The surface that the binder covers is largely nonpolar: two helical stretches rich in alanine, with valine, leucine and phenylalanine beside them. Its rim is more polar, with acidic side chains, an arginine, a glutamine and exposed loop backbone. The target is a TNase-like domain-containing protein from unclassified Microbacterium, and the sequence shown may be one domain of it. The binder is a nanobody. No laboratory measurements stand behind what follows; structures and binding effects alike are computed predictions.

Target sequence: MAAAEAAEVVAVVDGDTIDVKTSAGESRVRIIGIDTPEIGRDGAAGDCYAIEARNFLDELLYGRKVELQSDSTQADVDAYGRLLRHVDVDGQSAAVLAIAAGTGYEYTYDKSYEGQSDHLAAEAAARDERVGLWGACPSVDR

Starting binder, the first template: QVQLVESGGGLVQPGRSLRLSCAASGYTISKSIMAWYRQAPGKQRELVASILPFGFTLYADSVKGRFTISRDNGKNTVYLQMNSLKPEDTAVYYCNVLFSDYWGQGTQVTVSS

The predicted pose of the binder on its target:
Amino acid sequence: MAAAEAAEVVAVVDGDTIDVKTSAGESRVRIIGIDTPEIGRDGAAGDCYAIEARNFLDELLYGRKVELQSDSTQADVDAYGRLLRHVDVDGQSAAVLAIAAGTGYEYTYDKSYEGQSDHLAAEAAARDERVGLWGACPSVDR
Amino acid sequence: QVQLVESGGGLVQPGRSLRLSCAASGYTISKSIMAWYRQAPGKQRELVASILPFGFTLYADSVKGRFTISRDNGKNTVYLQMNSLKPEDTAVYYCNVLFSDYWGQGTQVTVSS
């Protein structure tokens, strides 16, 4: 519904979180509908495939212009102050590409979101083909 | 060194079909995400379709159900089957290796009565 907002990706925090610069300034964005393995912090080991997930998103988005789109089914900002957005690069959903590459999971926080069926299809395909984390991580099943 | 060469464009009437080809040389496409983009005069380049290494496909809403992207790894070639063409599909069509600067020179598709 809402018009897409142009932004430039100035940092990739992990596989589902980026920092962007818009005409209104810098913001942190949590990408709607994807959950990626956690990067380790403070000496703790991260989850399997967490570095790979961040690297994938970094290669896809860092330094590029993206379109951010809010989703009326979701809050505009989450409890941590991050903008909740769909992120498109060159017309392609970053979340769908990442999930299809096996770097993350479909994620529904509260309500289904626009495009959820594409995210679920991407996850099923990646899982069935043992792509990314689905083939590399021994603790992942289902 | 790396070349992507599109072919198969032309002038056709609305409702007809065309099949575009993108032959790659100097680069093996089997493990890459390949995409077709198009650009009409005065407009920004837009995604038409993409195909992932395992055959998962994505389409722009404007072409879903009419266009089909496919890949023949043995021929190192990506295809775009375009059915039920509309005047709105008129554009130069480009093949691209996603996440790269590798682009073809484009092939013109004109849909006009």
């Amino acid at each position: 519904m809402a018009a897409a907002e142009a932004a430039e990706v100035v940092a990739v925090v992990d596989g589902d979180t980026i920092d962007v610069k818009t005409s209104a300034g810098e913001s942190r964005v949590r990408i709607i509908g994807i959950d990626t393995p956690e990067i380790g912090r403070d000496g703790a080991a991260g989850d399997c495939y967490a570095i790979e997930a961040r690297n994938f998103l970094d290669e896809l988005l860092y330094g590029r212009k993206v379109e951010l789109q809010s989703d009326s089914t979701q809050a505009d900002v989450d409890a941590y102050g991050r903008l909740l957005r769909h992120v498109d690069v060159d017309g392609q959903s970053a979340a769908v590409l990442a999930i299809a590459a096996g770097t993350g999971y479909e994620y529904t926080y509260d309500k289904s979101y626009e495009g959820q069926s594409d995210h679920l299809a991407a996850e099923a395909a990646a899982r069935d083909e043992r792509v990314g984390l689905w083939g590399a991580c021994p603790s992942v099943d289902r | 060194q790396v070349q992507l060469v599109e072919s198969g464009g032309g002038l056709v009437q609305p409702g007809r079909s065309l099949r575009l080809s993108c032959a790659a040389s100097g680069y093996t496409i089997s493990k890459s995400i390949m995409a077709w983009y198009r650009q009409a005069p005065g407009k920004q380049r837009e995604l038409v379709a993409s195909i992932l290494p395992f055959g998962f496909t994505l389409y722009a809403d404007s072409v879903k159900g009419r266009f089909t992207i496919s890949r023949d790894n043995g021929k190192n070639t990506v295809y775009l089957q375009m059915n039920s063409l509309k005047p709105e599909d008129t554009a130069v069509y480009y093949c691209n290796v996603l996440f790269s600067d590798y682009w073809g020179q484009g092939t013109q598709v004109t849909v006009s009565s």

Binder residues are numbered sequentially along the chain. In the starting model, binder L52, F54, F56 and L58, all in CDR2, lie over the nonpolar helices and the nearby V131 loop. S50, also in CDR2, hydrogen-bonds to target Q92. F99 in CDR3 packs against target F56 and L60, while framework residues Y37 and L47 meet the loop at D90, G91 and Q92. Each variant below is compared with the current template, which changes only when a variant is predicted to improve on it.

Q: The first variant carries two CDR2 substitutions, S50I and L58K. In the template, S50 hydrogen-bonds to target Q92 and L58 packs on target V96. What happens when the polar residue becomes nonpolar and the nonpolar one becomes charged?

A: The pair is predicted to be strongly deleterious, so the template stays as it is. The model no longer places either new side chain dependably. A likely reason is a mismatch of polarity: I50 cannot hydrogen-bond to Q92 through its side chain, and K58 brings a charge to nonpolar V96. The two effects cannot be separated here.

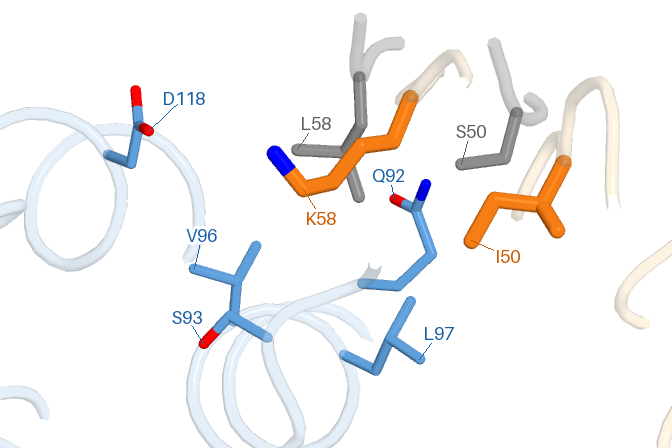
Close-up of S50I and L58K, with the old side chains gray, the new ones orange and the target's residues blue, including Q92, V96 and L97. The close-ups each come from a single predicted structure, whose polar contacts are dashed; the text counts only contacts that most of the models share.

Q: The next variant combines S50T, L52Y and F56S. S50 bonds to target Q92, L52 packs on target A100, and F56 lies against A100, A121, A122 and A125. Can this stretch of CDR2 take a slightly larger hydroxyl residue, a bulkier aromatic and a small polar residue together?

A: Predicted binding is greatly reduced, and the template is kept. None of the three new residues has a reliable modelled position. The loss of the large nonpolar side chain at 56 may contribute, since serine offers little to cover four alanines, but the variant does not show which substitution matters most.

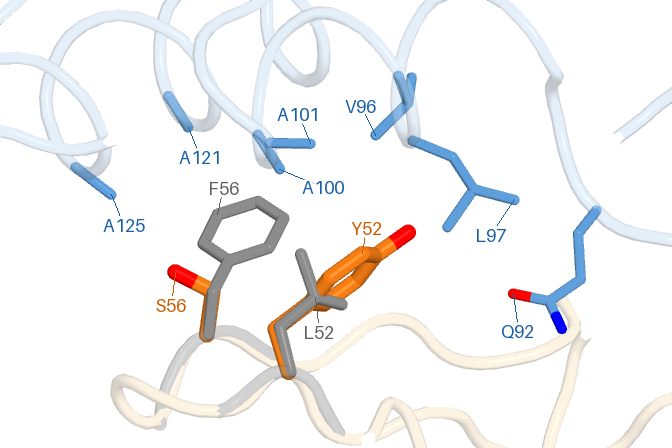
Close-up of S50T, L52Y and F56S, with L52Y and F56S highlighted and the variant laid onto the template's pose, near target Q92, V96, L97, A100, A101, A121 and A125.

Q: Now S50E and L52K place opposite charges two positions apart. The residues they replace touch target Q92 and A100 respectively. Does a charged pair suit this surface?

A: This variant is predicted to bind far more weakly, and the template does not change. The modelling finds no trustworthy placement for E50 or K52. Charge beside nonpolar A100 is a plausible problem for K52, though the share belonging to each substitution remains unknown.

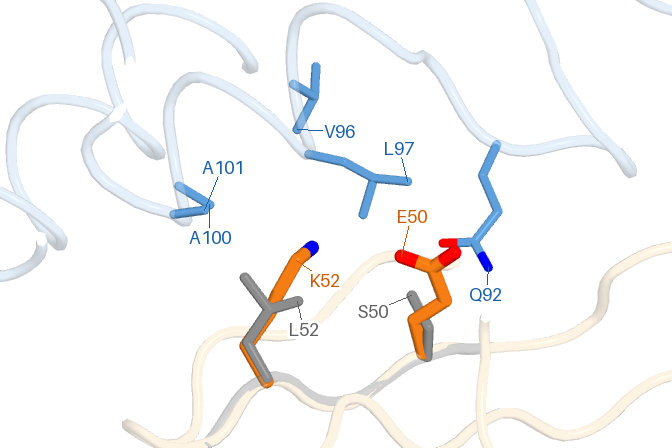
Close-up of S50E and L52K, the variant laid onto the template's pose, with target Q92, V96, L97, A100 and A101.

Q: The next variant changes two aromatic residues at once: F56N in CDR2 and F99W in CDR3. F56 covers target A100, A121, A122 and A125; F99 packs on target F56 and L60. What do a smaller polar residue and a larger aromatic one do?

A: The outcome is strongly deleterious by prediction, leaving the template in place. Neither N56 nor W99 settles into a contact pattern that can be trusted. Asparagine is probably a poor match for the alanine surface because it is smaller and more polar than phenylalanine; the effect of W99 alone cannot be read from this pair.

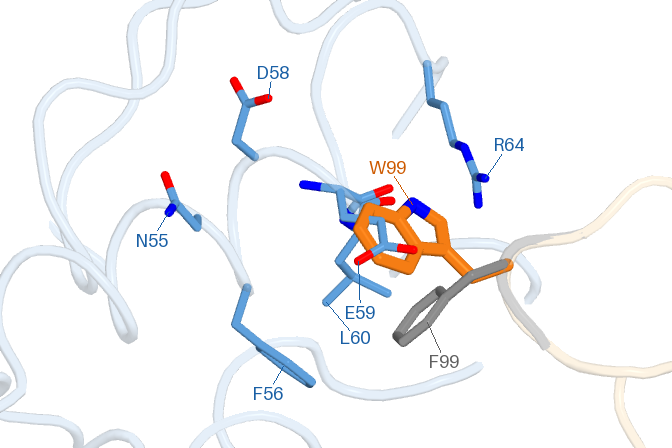
Close-up of F99W, the variant laid onto the template's pose, with target F56, E59, L60 and R64 among the residues drawn.

Q: F54Y and F56Y each add a hydroxyl to an aromatic ring. F54 packs on target E129 and V131, and F56 on target A100, A121, A122 and A125. Is the added polarity tolerated?

A: The double variant is predicted to be beneficial and becomes the template, carrying both Y54 and Y56. The side chain of Y54 now hydrogen-bonds to the backbone of target A100 and packs on A100, A125, E129 and V131. Y56 keeps A100, A122 and A125 but no longer packs on A121. Elsewhere, L47 gains contact with D90 and L52 with A101. The new hydrogen bond at 54 is a likely help, although the two substitutions are not tested apart.

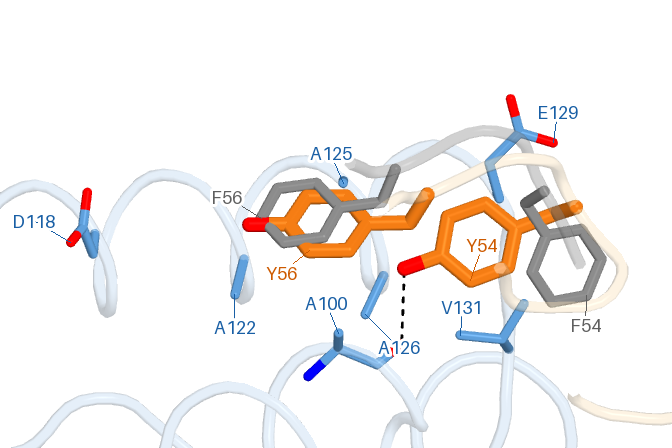
Close-up of F54Y and F56Y, with target A100, D118, A122, A125, A126, E129 and V131.

Q: Y54K is tried alone. Y54 bonds to the backbone of target A100 and packs on A100, A125, E129 and V131. Could a positively charged side chain do as well, with the acidic E129 close by?

A: Predicted binding is greatly reduced, and Y54 stays. K54 has no dependable modelled contacts, so no compensating bond to E129 can be claimed. Lysine lacks the aromatic ring and carries a charge, which probably suits the alanines and V131 less well.

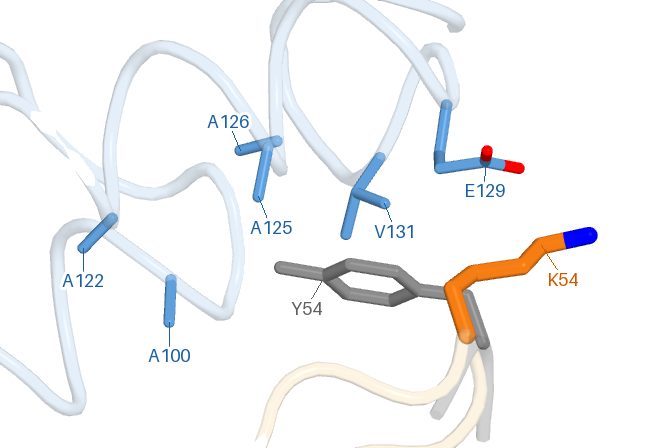
Close-up of Y54K, with target A100, A122, A125, A126, E129 and V131.

Q: Three CDR2 substitutions arrive together: L52F, Y54N and Y56F. L52 packs on target A100 and A101. Y54 has the contacts just described, and Y56 packs on A100, A122 and A125. Does this rearrangement of bulk and polarity work?

A: It is predicted to bind far more weakly than the template, which is retained. All three new side chains lack a convincing placement. The model therefore gives no clear cause, and none of the three substitutions can be singled out.

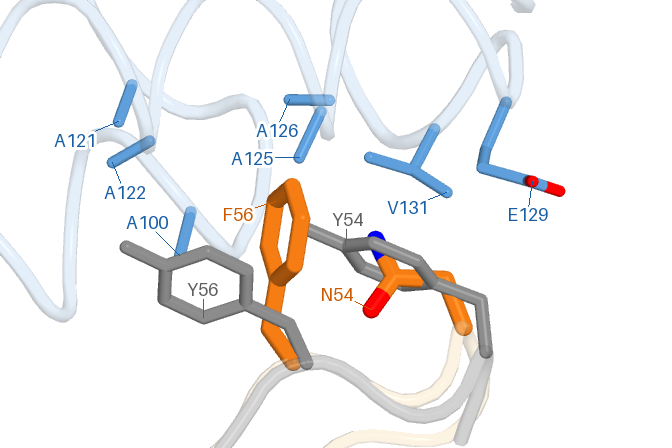
Close-up of Y54N and Y56F from the variant that also carries L52F, laid onto the template's pose, with target A100, A121, A122, A125, A126, E129 and V131.

Q: L58S and F99H alter CDR2 and CDR3. L58 packs on target V96 and L97, while F99 packs on target F56, E59 and L60. Can more polar residues replace both?

A: The prediction is strongly deleterious, and L58 and F99 remain in the template. S58 and H99 are both left without a credible pose. At 58, a small polar side chain probably covers V96 and L97 less well than leucine does, but the pair does not reveal how the loss is divided.

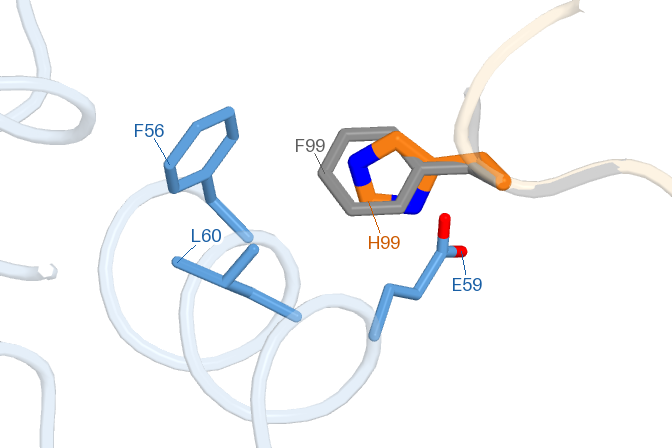
Close-up of F99H, the variant laid onto the template's pose, with target F56, E59 and L60.

Q: Y54V returns to position 54 with a smaller, purely nonpolar side chain. Y54 hydrogen-bonds to the A100 backbone and packs on target A100, A125, E129 and V131. Is nonpolar character enough?

A: This variant is predicted to bind much more weakly, so Y54 is kept. V54 cannot be placed with confidence. Its side chain cannot form the hydrogen bond that Y54 makes, and it is smaller; either loss may contribute.

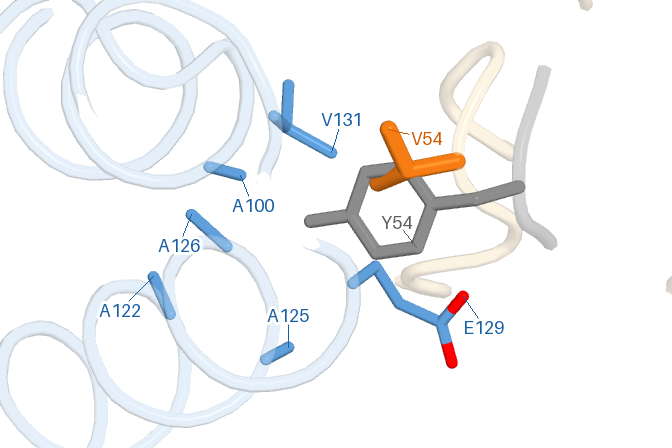
Close-up of Y54V, with target A100, A122, A125, A126, E129 and V131.

Q: L52I changes the shape of a side chain while keeping it nonpolar and the same size in atoms. L52 packs on target A100 and A101. Does the branching matter?

A: Predicted binding falls sharply, and the template keeps L52. I52 makes only a marginal contact with A100 and none is listed with A101. The differently branched side chain probably fits these two alanines less well, even though its polarity is essentially unchanged.

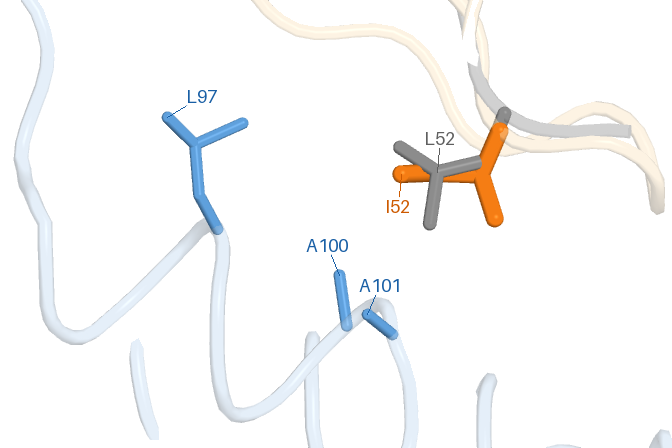
Close-up of L52I, with target L97, A100 and A101.

Q: Y54S keeps a hydroxyl but removes the ring. The tyrosine bonds to the A100 backbone and packs on target A100, A125, E129 and V131. Can the small residue preserve enough of this?

A: The substitution is predicted to be deleterious, a plain loss, and Y54 remains. S54 packs only on E129; the hydrogen bond to A100 is gone. Y56 gains contact with target V96, but that does not offset the loss in the prediction. Serine is probably too small to replace the contacts of tyrosine here.

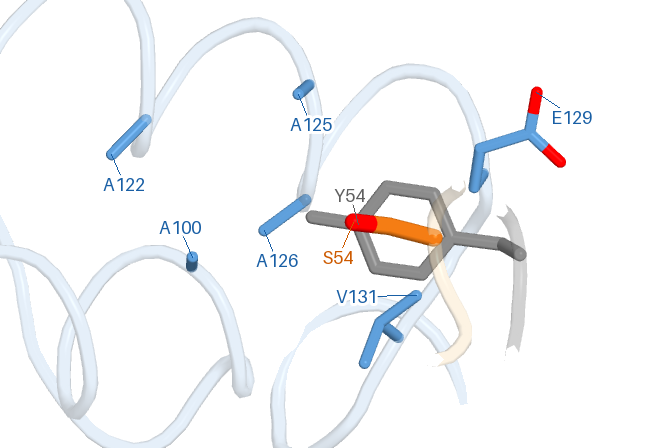
Close-up of Y54S, with target A100, A122, A125, A126, E129 and V131.

Q: Y56P, L58F and Y59I change three nearby CDR2 positions. Y56 packs on target A100, A122 and A125, L58 packs on V96 and L97, and Y59 has only a slight contact with Q92. What follows from changing them together?

A: The variant is predicted to be strongly deleterious, and the template is unchanged. No reliable contacts emerge for P56, F58 or I59. Proline lacks the aromatic ring that covers the alanines, which may be part of the loss, but the combination isolates no single cause.

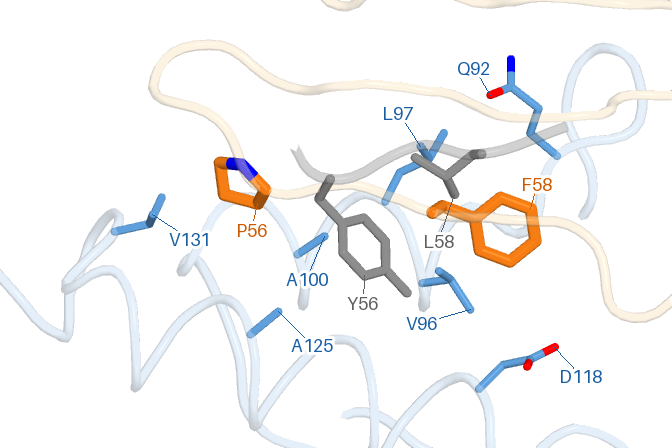
Close-up of Y56P and L58F from the variant that also carries Y59I, with target Q92, V96, L97, A100, D118, A125 and V131.

Q: L52M, L58N and F99I are combined next. L52 touches target A100 and A101, L58 touches V96 and L97, and F99 touches F56, E59 and L60. Does the interface accept these replacements?

A: Predicted binding is greatly reduced, so all three template residues stay. The modelled positions of M52, N58 and I99 are all uncertain. Polar N58 is a plausible mismatch for V96 and L97, yet the other two substitutions may matter as much.

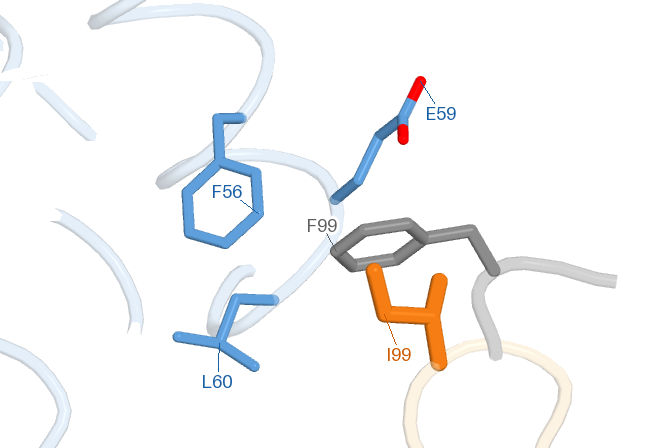
Close-up of F99I from the variant that also carries L52M and L58N, with target F56, E59 and L60.

Q: F99Y is tested by itself. F99 packs on target F56, E59 and L60. What does one added hydroxyl do in CDR3?

A: It is predicted to bind more tightly, and Y99 joins the template. Y99 packs on L60, R64 and V89. Its side chain hydrogen-bonds to the backbone of V89, while its own backbone hydrogen-bonds to R64. The packing on F56 and E59 is lost, but the new polar contacts probably more than make up for it.

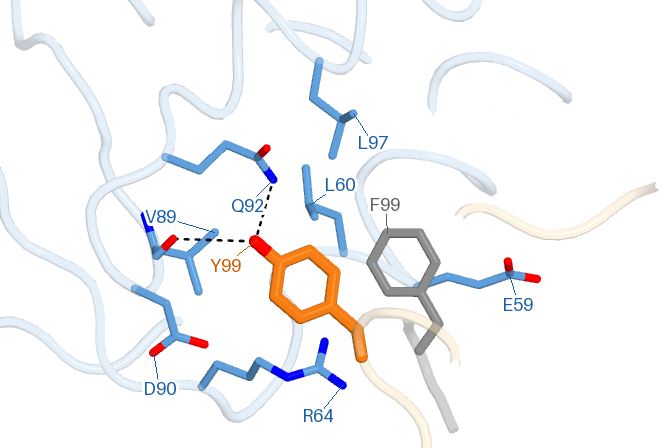
Close-up of F99Y, with the old binder laid onto the new pose, near target E59, L60, R64, V89, D90, Q92 and L97.

Q: Y54N, Y99Q and S100M come together. Y54 has its A100 backbone bond and its packing on A100, A125, E129 and V131. Y99 has the contacts just gained with L60, R64 and V89. S100 has no steady target contact. Can two tyrosines give way to smaller polar residues while a nonpolar one enters beside them?

A: Predicted binding is improved, and all three substitutions enter the template. N54 keeps a side-chain hydrogen bond to the A100 backbone and packs on V131. Q99 packs on E59, and M100 has no steady contact. The binder also shifts: I33 now packs on target L97, and Y37 exchanges a bond to the D90 side chain for bonds to the D90 backbone and Q92, while L47 loses D90. The gain may come from this wider resettling, but it cannot be assigned to any one substitution.

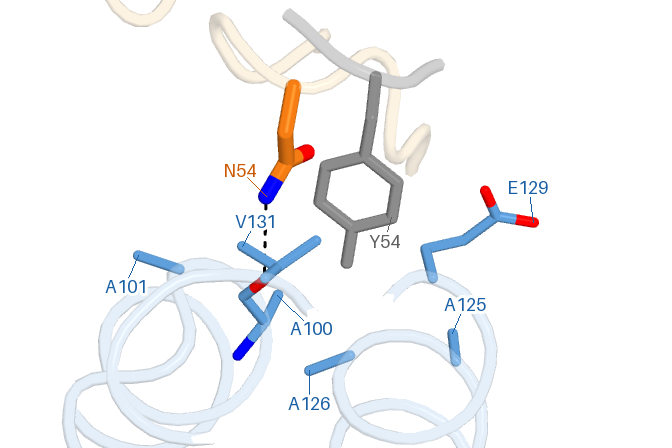
Close-up of Y54N from the variant that also carries Y99Q and S100M, with target A100, A101, A125, A126, E129 and V131.

Q: I33M lies in CDR1. I33 packs on target F56 and L97. Does a longer, more flexible nonpolar side chain improve the fit?

A: The variant is predicted to bind far more weakly, and I33 stays. M33 keeps F56 and L97 and even adds L60, while Q99 loses its contact with E59. That one lost contact does not clearly explain so large a drop.

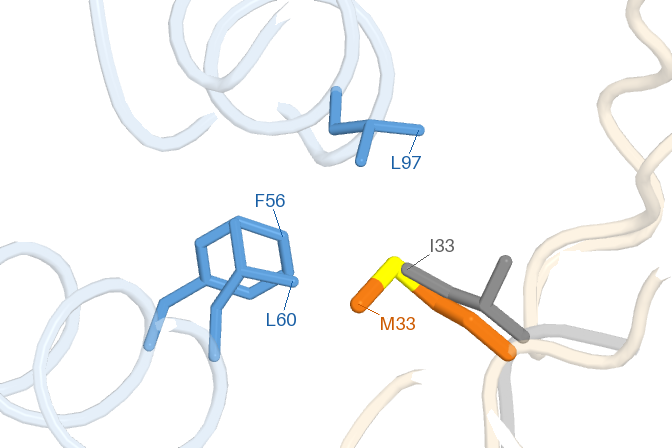
Close-up of I33M, with target F56, L60 and L97.

Q: Which design is the overall best, and how does it differ from the start?

A: It is the template carrying F54N, F56Y, F99Q and S100M relative to the starting binder. It is predicted to bind far more tightly than the start, with a confidently modelled interface. Whether it binds in reality is unknown.

Final binder: QVQLVESGGGLVQPGRSLRLSCAASGYTISKSIMAWYRQAPGKQRELVASILPNGYTLYADSVKGRFTISRDNGKNTVYLQMNSLKPEDTAVYYCNVLQMDYWGQGTQVTVSS

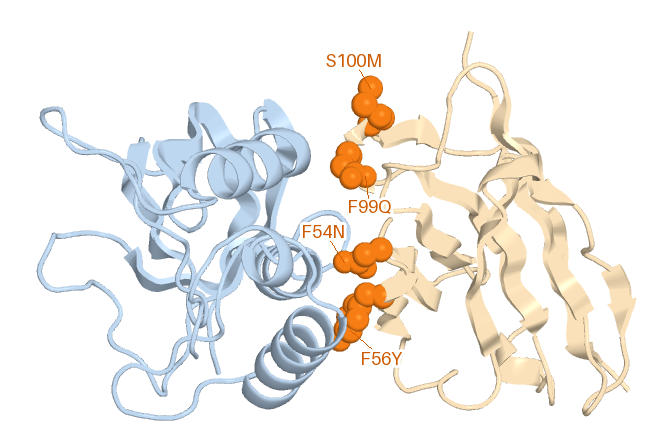
The whole final complex, with the target pale blue, the binder pale orange and the side chains that differ from the start shown as orange spheres.

Q: What does this target want from a binder?

A: The predictions favor a nonpolar core with well-placed hydrogen bonds around it. At 52, leucine packs on target A100 and A101; isoleucine alone is much worse, and every other replacement tried there fails in company. At 56, an aromatic residue suits A100, A122 and A125: phenylalanine serves in the start and tyrosine in the final design, whereas serine, asparagine and proline appear only in failed combinations. Leucine at 58 suits V96, though its replacements are never tested alone.

Position 54 favors a side chain that can reach the A100 backbone with a hydrogen bond and still pack nearby. Tyrosine and, in the final setting, asparagine do so; lysine, valine and serine are each predicted to be worse than tyrosine. Asparagine also occurs in a failed combination, so its surroundings matter.

On the polar side, S50 bonds to Q92 and is best left alone on present evidence, although its replacements always come with other changes. Y37 bonds to Q92 and the D90 backbone. Position 99 is more adaptable: tyrosine improves on phenylalanine, and glutamine is accepted alongside other changes. Nearby, L98 packs on L60 and V89, and D101 forms a predicted salt bridge with R64, though it also sits near the like-charged D90. I33 packs on F56 and L97, and even methionine is predicted to be costly there.

The predictions advise against placing charge over the alanine helices, shrinking the side chains that cover them, or assuming that a similar nonpolar residue will fit equally well.